# Mutating a nanobody against a RelE/StbE toxin

The target is a bacterial addiction module toxin of the RelE/StbE family: MLEIELKKKFTKDLKKYILNQKIELEVFDLVVENLRNQIPLDKRFKDHALSGTYKGCRECHIKPDVLLVYRVKDNVLTLVRLGSHSELF

Starting nanobody, numbered sequentially along the chain: EVQLVESGGGLVKPGGSLRLSCAASGFKINTLDIAWFRQAPGKEREFVSAIYPGGSTRYADSVKGRFTISRDNAKNSLYLQMNSLRAEDTAVYYCAALFVFGGRIIFDYWGQGTLVTVSS

Every structure and outcome here comes from computational prediction, not from measurement.

## CDR3 and the target's hydrophobic face

Trial 1. With Lys28Arg, Phe101Ile and Arg104Gln in place, the binder is predicted to underperform the template, meaning the best design so far. Beforehand, CDR1's Lys28 hydrogen-bonds to target Gln21, CDR3's Phe101 sits against target Ile4, Leu6, Phe28, Val32 and Leu79, and Arg104 grazes target Leu6. The variant cannot be placed reliably, so the lost ring is only a suspect.

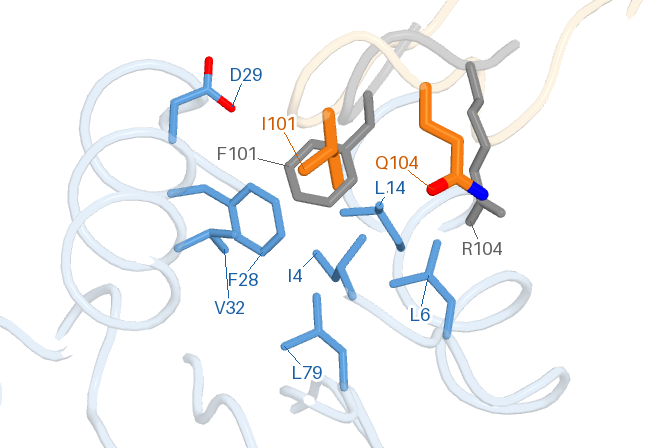
Phe101Ile and Arg104Gln, old side chains gray and new ones orange, with target residues including Leu6, Phe28 and Val32 in blue. Each close-up shows one of several predicted models, with close polar atoms joined by dashes; the text counts only contacts that most of the models share.

Trial 2. The Phe99Trp, Phe101Met, Phe107Asp variant looks like a far worse binder than the template in the prediction. Besides Phe101, it replaces the binder rings that meet target Leu14, Ile18 and Leu25 (Phe99) and target Lys15 and Ile18 (Phe107). No dependable structure shows what the replacements do.

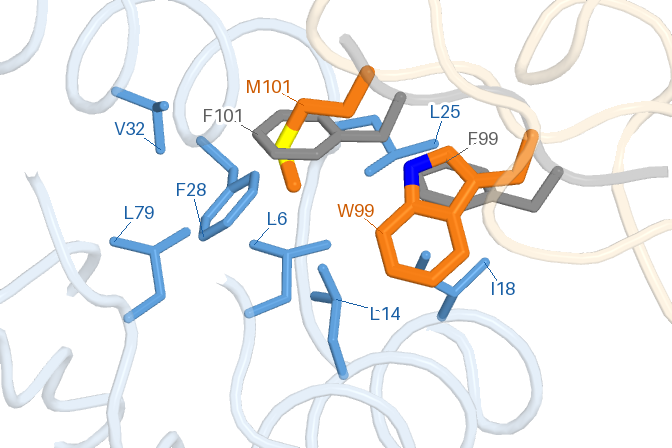
Phe101Met and Phe99Trp with target Leu14, Ile18, Leu25 and Phe28.

Trial 3. Arg104Tyr with Phe107Trp greatly weakens predicted binding. The original residues lie by target Leu6 and by target Lys15 and Ile18, respectively. The new binding mode is too uncertain to explain the loss.

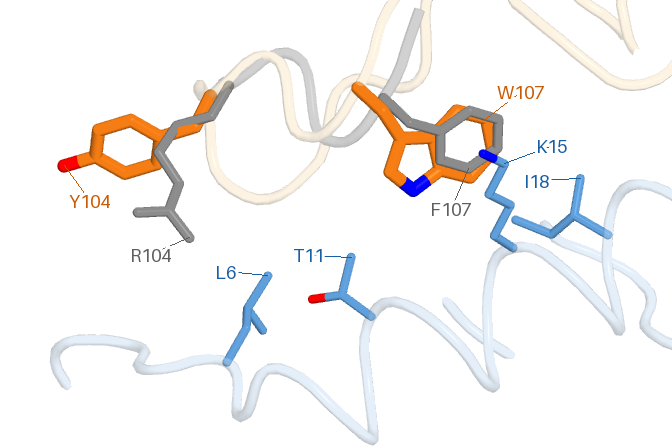
Phe107Trp and Arg104Tyr with target Leu6, Thr11, Lys15 and Ile18.

Trial 4. Gly102Phe with Arg104Phe appears highly beneficial to predicted binding, and both mutations enter the template. Where glycine made no lasting contact, binder Phe102 covers target Ile4, Asp29, Val32, Glu33 and Arg36. Binder Phe104 rests on target Ile4 and Leu6. Binder Phe101 gains target Phe10 and Leu14, although some CDR1 contacts fade. The new rings probably bury more nonpolar surface, but their contributions cannot be separated.

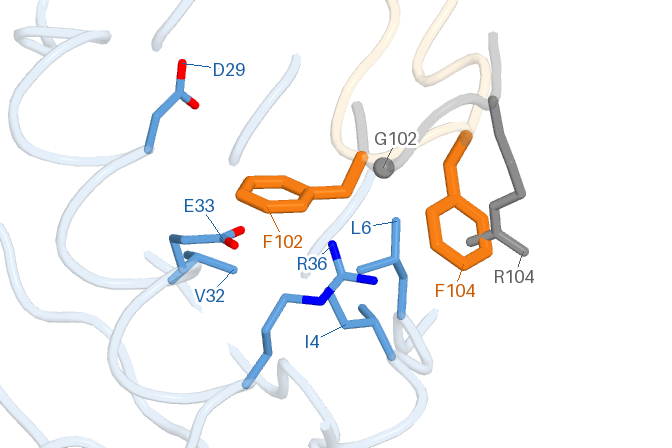
Gly102Phe and Arg104Phe with target Ile4, Leu6, Val32 and Arg36.

## Around target Phe28 and Val32

Trial 5. The Phe102His, Phe107Tyr, Tyr109Phe variant is expected to bind much less avidly than the template. Binder His102 hydrogen-bonds to target Asp29 and Glu33 but loses Arg36. Binder Tyr107 keeps its predecessor's contacts, while Phe109 trades a hydrogen bond to target Lys15 for contact with Leu19. The new polar bonds may not repay the cost of shedding water.

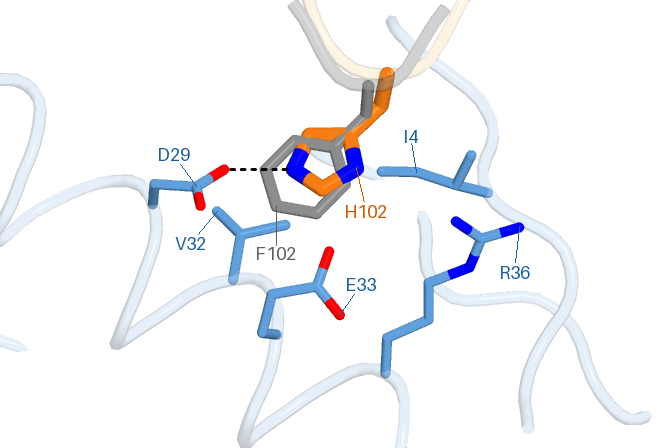
Phe102His with target Asp29, Val32 and Glu33.

Trial 6. When Thr31His, Phe99Val and Phe102Ile are introduced into the template, computed binding is greatly weakened. Binder His31 gains a hydrogen bond to target Gln21, but Val99 no longer reaches target Leu25, and Ile102 keeps only target Ile4 and Val32. These branched side chains seem too short to replace the rings.

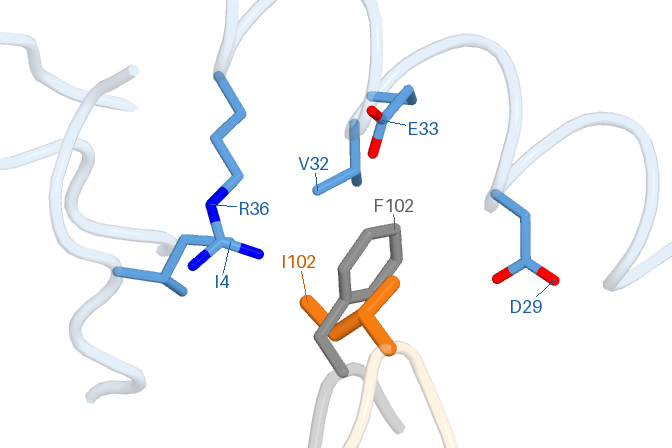
Phe102Ile with target Ile4, Val32 and Arg36.

Trial 7. With Thr31Phe and Phe101Glu in place, the modelled binder appears to underperform the template. Binder Phe31 leans on target Gln21. Glu101 gives up the target's hydrophobic pocket and lies near its Asp29, where like charges probably repel. Binder Phe102 shifts toward that pocket, meeting target Leu6, Phe28 and Leu79 while leaving Asp29, Glu33 and Arg36.

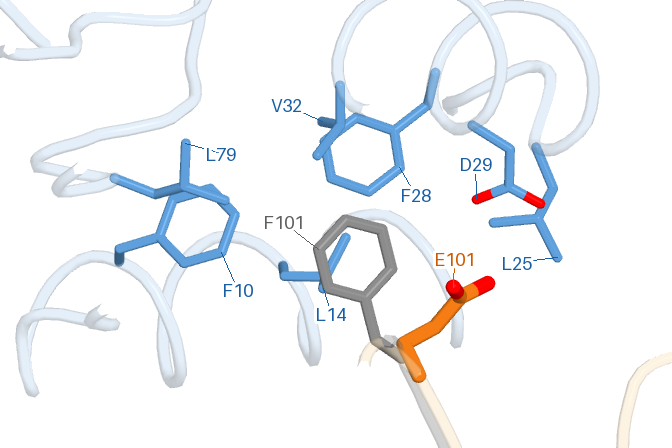
Phe101Glu with target Phe10, Leu14, Phe28 and Asp29.

Trial 8. The Phe101Met, Phe102Tyr variant looks like a worse binder than the template when modelled. Binder Phe101 touches target Phe10, Leu14, Phe28, Val32 and Leu79, whereas methionine retains only Phe28. Binder Tyr102 holds just target Ile4 and Val32. An underfilled pocket is a plausible cause, though both positions lose contact.

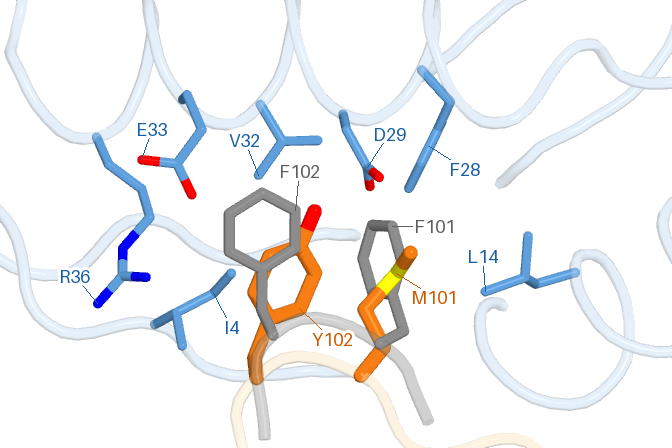
Phe102Tyr and Phe101Met with target Ile4, Phe28 and Val32.

Trial 9. Phe102Arg with Phe107Ala weakens predicted binding. Binder Arg102 forms salt bridges with target Asp29 and Glu33 but also approaches the target's positive Arg36. Binder Ala107 loses target Ile18 and Leu19, and Phe101 loses target Phe10 and Leu79. The charge pairing apparently fails to offset the repulsion and looser packing.

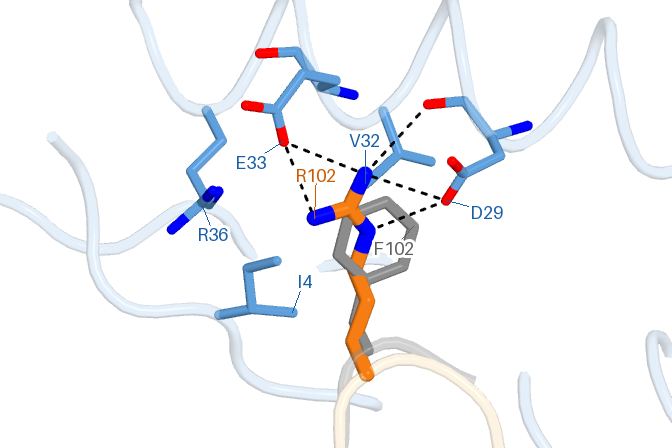
Phe102Arg with target Asp29, Glu33 and Arg36.

## The CDR3 contacts and their neighbours

Trial 10. Ile34Leu with Ile105Glu appears inconsequential for predicted binding, so neither is kept. Neither binder position, in CDR1 and CDR3 respectively, engages the target steadily before or after, which may explain the tolerance. Binder Phe99 picks up target Leu14 without evident benefit.

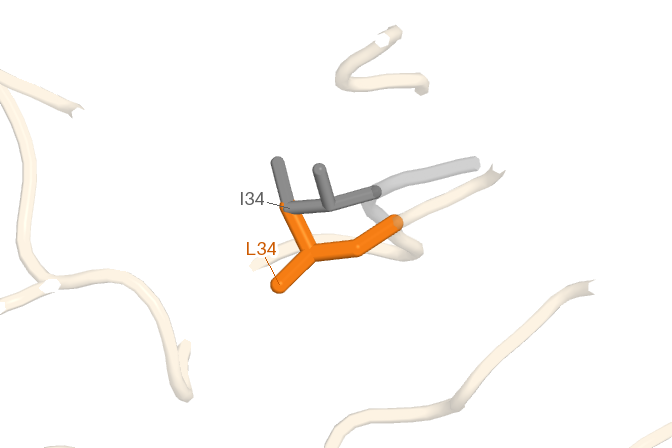
Ile34Leu, with no target residue near enough to draw.

Trial 11. The Phe101Asn, Ile106Phe variant is predicted to bind far less avidly than the template. It swaps the pocket-filling ring for a small polar amide and enlarges binder Ile106, which lies along target Thr11, Leu14 and Lys15. Either could be disruptive, but no trustworthy pose emerges to settle it.

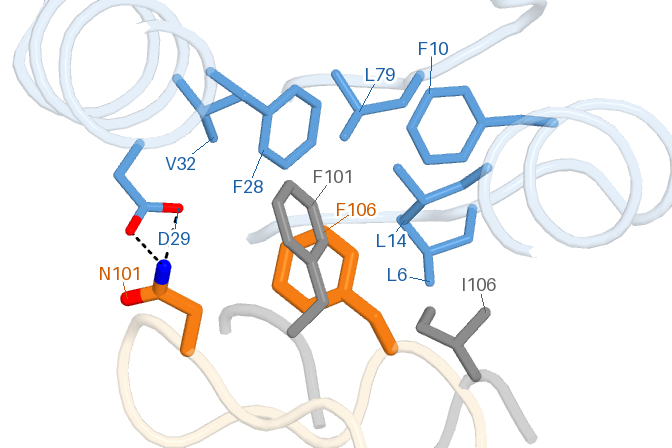
Ile106Phe and Phe101Asn with target Phe10, Leu14 and Phe28.

Trial 12. When Asp33Asn, Phe102Arg and Phe107Ala are introduced, modelled binding is weakened relative to the template. The contacts repeat trial 9, including the salt bridges and the loosening of binder Phe101. Binder residue 33 has no stable target partner in either form, and removing its charge brings no rescue.

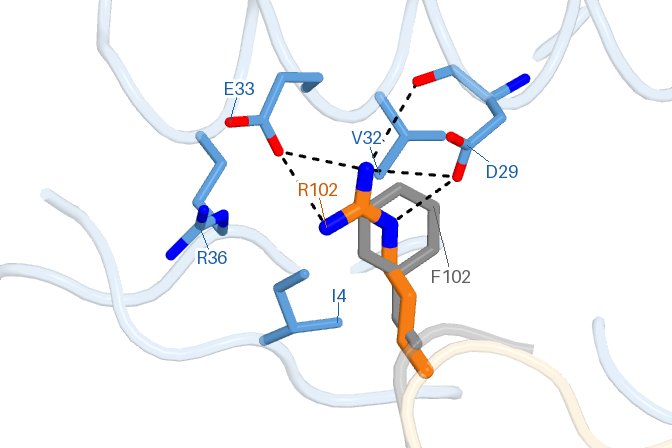
Phe102Arg with target Asp29, Val32, Glu33 and Arg36.

Trial 13. With Phe99Arg and Phe101Ile in place, the binder is expected to underperform the template. Arg99 only brushes target Ile18 and Leu25, where phenylalanine sat firmly, and Ile101 merely skims the pocket. Binder Tyr109 also loses its hydrogen bond to target Lys15. Isoleucine's poor fit suggests that position 101 needs shape as well as hydrophobicity.

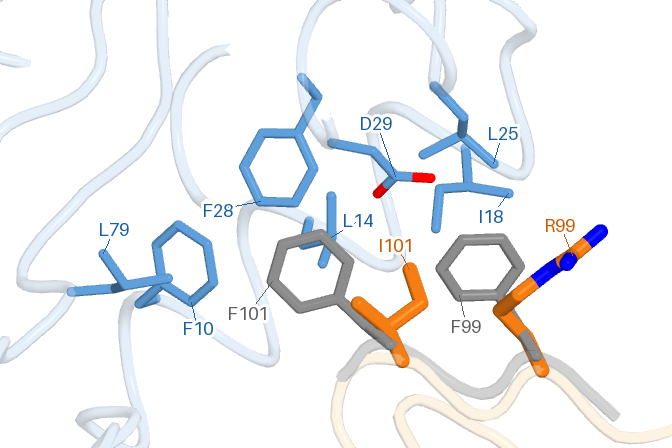
Phe101Ile and Phe99Arg with target Leu14, Ile18, Leu25 and Phe28.

## Target Lys15 to Leu19 and the interface rim

Trial 14. The Phe107Trp, Tyr109Glu variant looks like a worse binder than the template in the calculation. Despite its size, binder Trp107 loses target Ile18 while keeping Lys15 and Leu19. Binder Glu109 could in principle pair with target Lys15, yet hardly reaches it, and the tyrosine's hydrogen bond is gone.

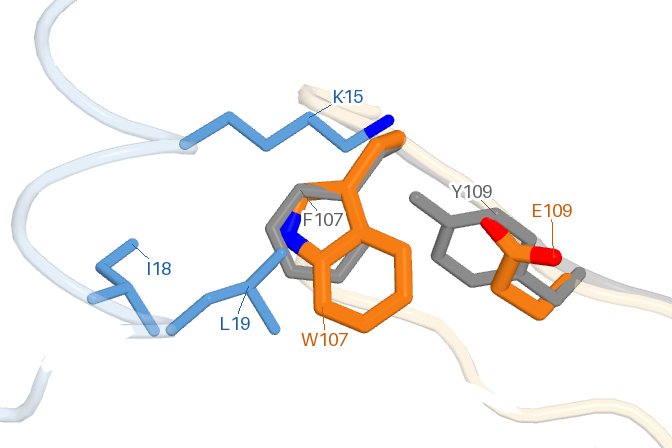
Phe107Trp and Tyr109Glu with target Lys15, Ile18 and Leu19.

Trial 15. Combining Ile34Leu, Phe107Ala and Asp108Glu improves predicted binding, and all three join the template. Binder Ala107 only grazes target Lys15, residues 34 and 108 still make no persistent contact, and Tyr109 loses its hydrogen bond. However, binder Thr31 now meets target Gln21, and Leu32 meets target Leu19. Perhaps CDR1 settles closer, but no single mutation earns the credit: Phe107Ala also features in the weaker variants carrying Phe102Arg.

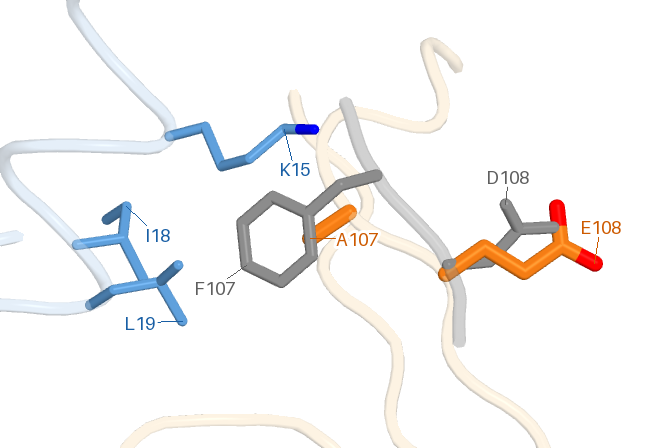
Phe107Ala and Asp108Glu with target Lys15, Ile18 and Leu19.

Trial 16. Leu32Phe with Tyr52Leu appears beneficial to computed binding, and both are carried forward. Binder residue 32 switches from target Leu19 to Ile18, possibly covering surface that binder Phe107 once occupied. Binder Thr31 moves from target Gln21 to Leu25, while Ala107 and Tyr109 settle against target Lys15 and Leu19, respectively. CDR2's residue 52 has no steady contact either way, though an indirect effect remains possible.

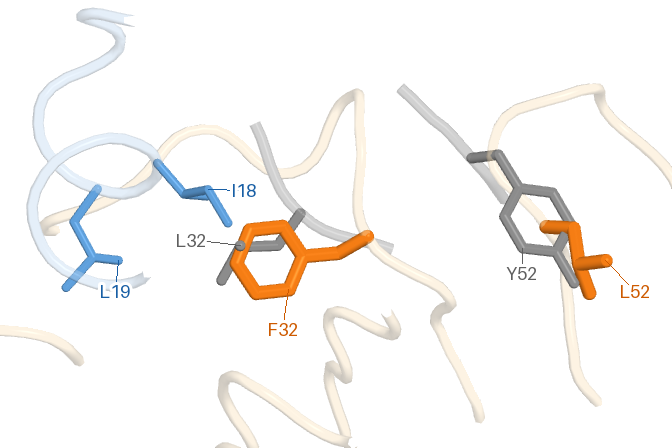
Leu32Phe and Tyr52Leu with target Ile18 and Leu19.

Trial 17. The Asn30Ser, Val100Ile, Phe102Tyr variant is predicted to bind about as well as the template, which stays unchanged. Binder positions 30 and 100 form no lasting contacts. Binder Tyr102 keeps target Ile4, Val32 and Arg36, loses Asp29 and hydrogen-bonds to Glu33, while Ile106 loses target Thr11. The gains and losses may roughly cancel.

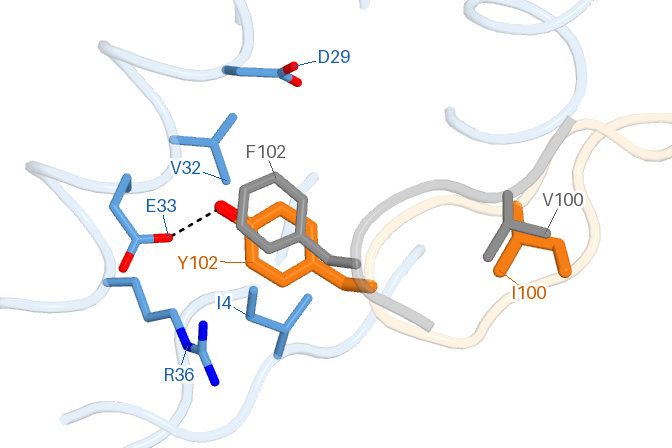
Phe102Tyr and Val100Ile with target Ile4, Val32, Glu33 and Arg36.

## The whole interface

The best design comes from trial 16 and carries Leu32Phe, Ile34Leu, Tyr52Leu, Gly102Phe, Arg104Phe, Phe107Ala and Asp108Glu. It is predicted to bind far better than the start, with a confidently modelled interface.

Final sequence: EVQLVESGGGLVKPGGSLRLSCAASGFKINTFDLAWFRQAPGKEREFVSAILPGGSTRYADSVKGRFTISRDNAKNSLYLQMNSLRAEDTAVYYCAALFVFFGFIIAEYWGQGTLVTVSS

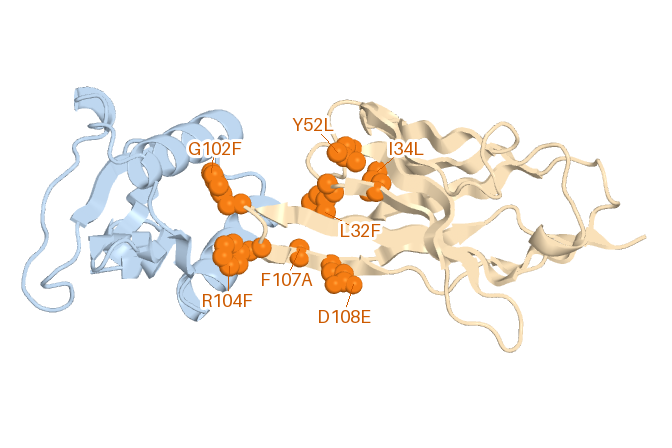
The final complex, target pale blue and binder pale orange, with side chains that differ from the start as orange spheres.

The predictions favor an aromatic CDR3 spread across the target's nonpolar face. Binder Phe101 fills the pocket formed by target Leu6, Phe10, Leu14, Phe28, Val32 and Leu79, and Phe99 covers target Ile18 and Leu25. Every variant replacing either fares worse, though always alongside other mutations. Binder position 102 suits phenylalanine over target Ile4 and Val32, with tyrosine tolerated in one combination, and Phe104 extends the coverage to target Leu6.

Along the target helix from Thr11 to Leu19, the favored arrangement combines the binder's aliphatic Ile106, small Ala107 and aromatic Phe32 and Tyr109. The predictions argue against smaller or charged residues at binder positions 99, 101 and 102, against tryptophan at 107, and against giving up ring packing for a hydrogen bond or salt bridge.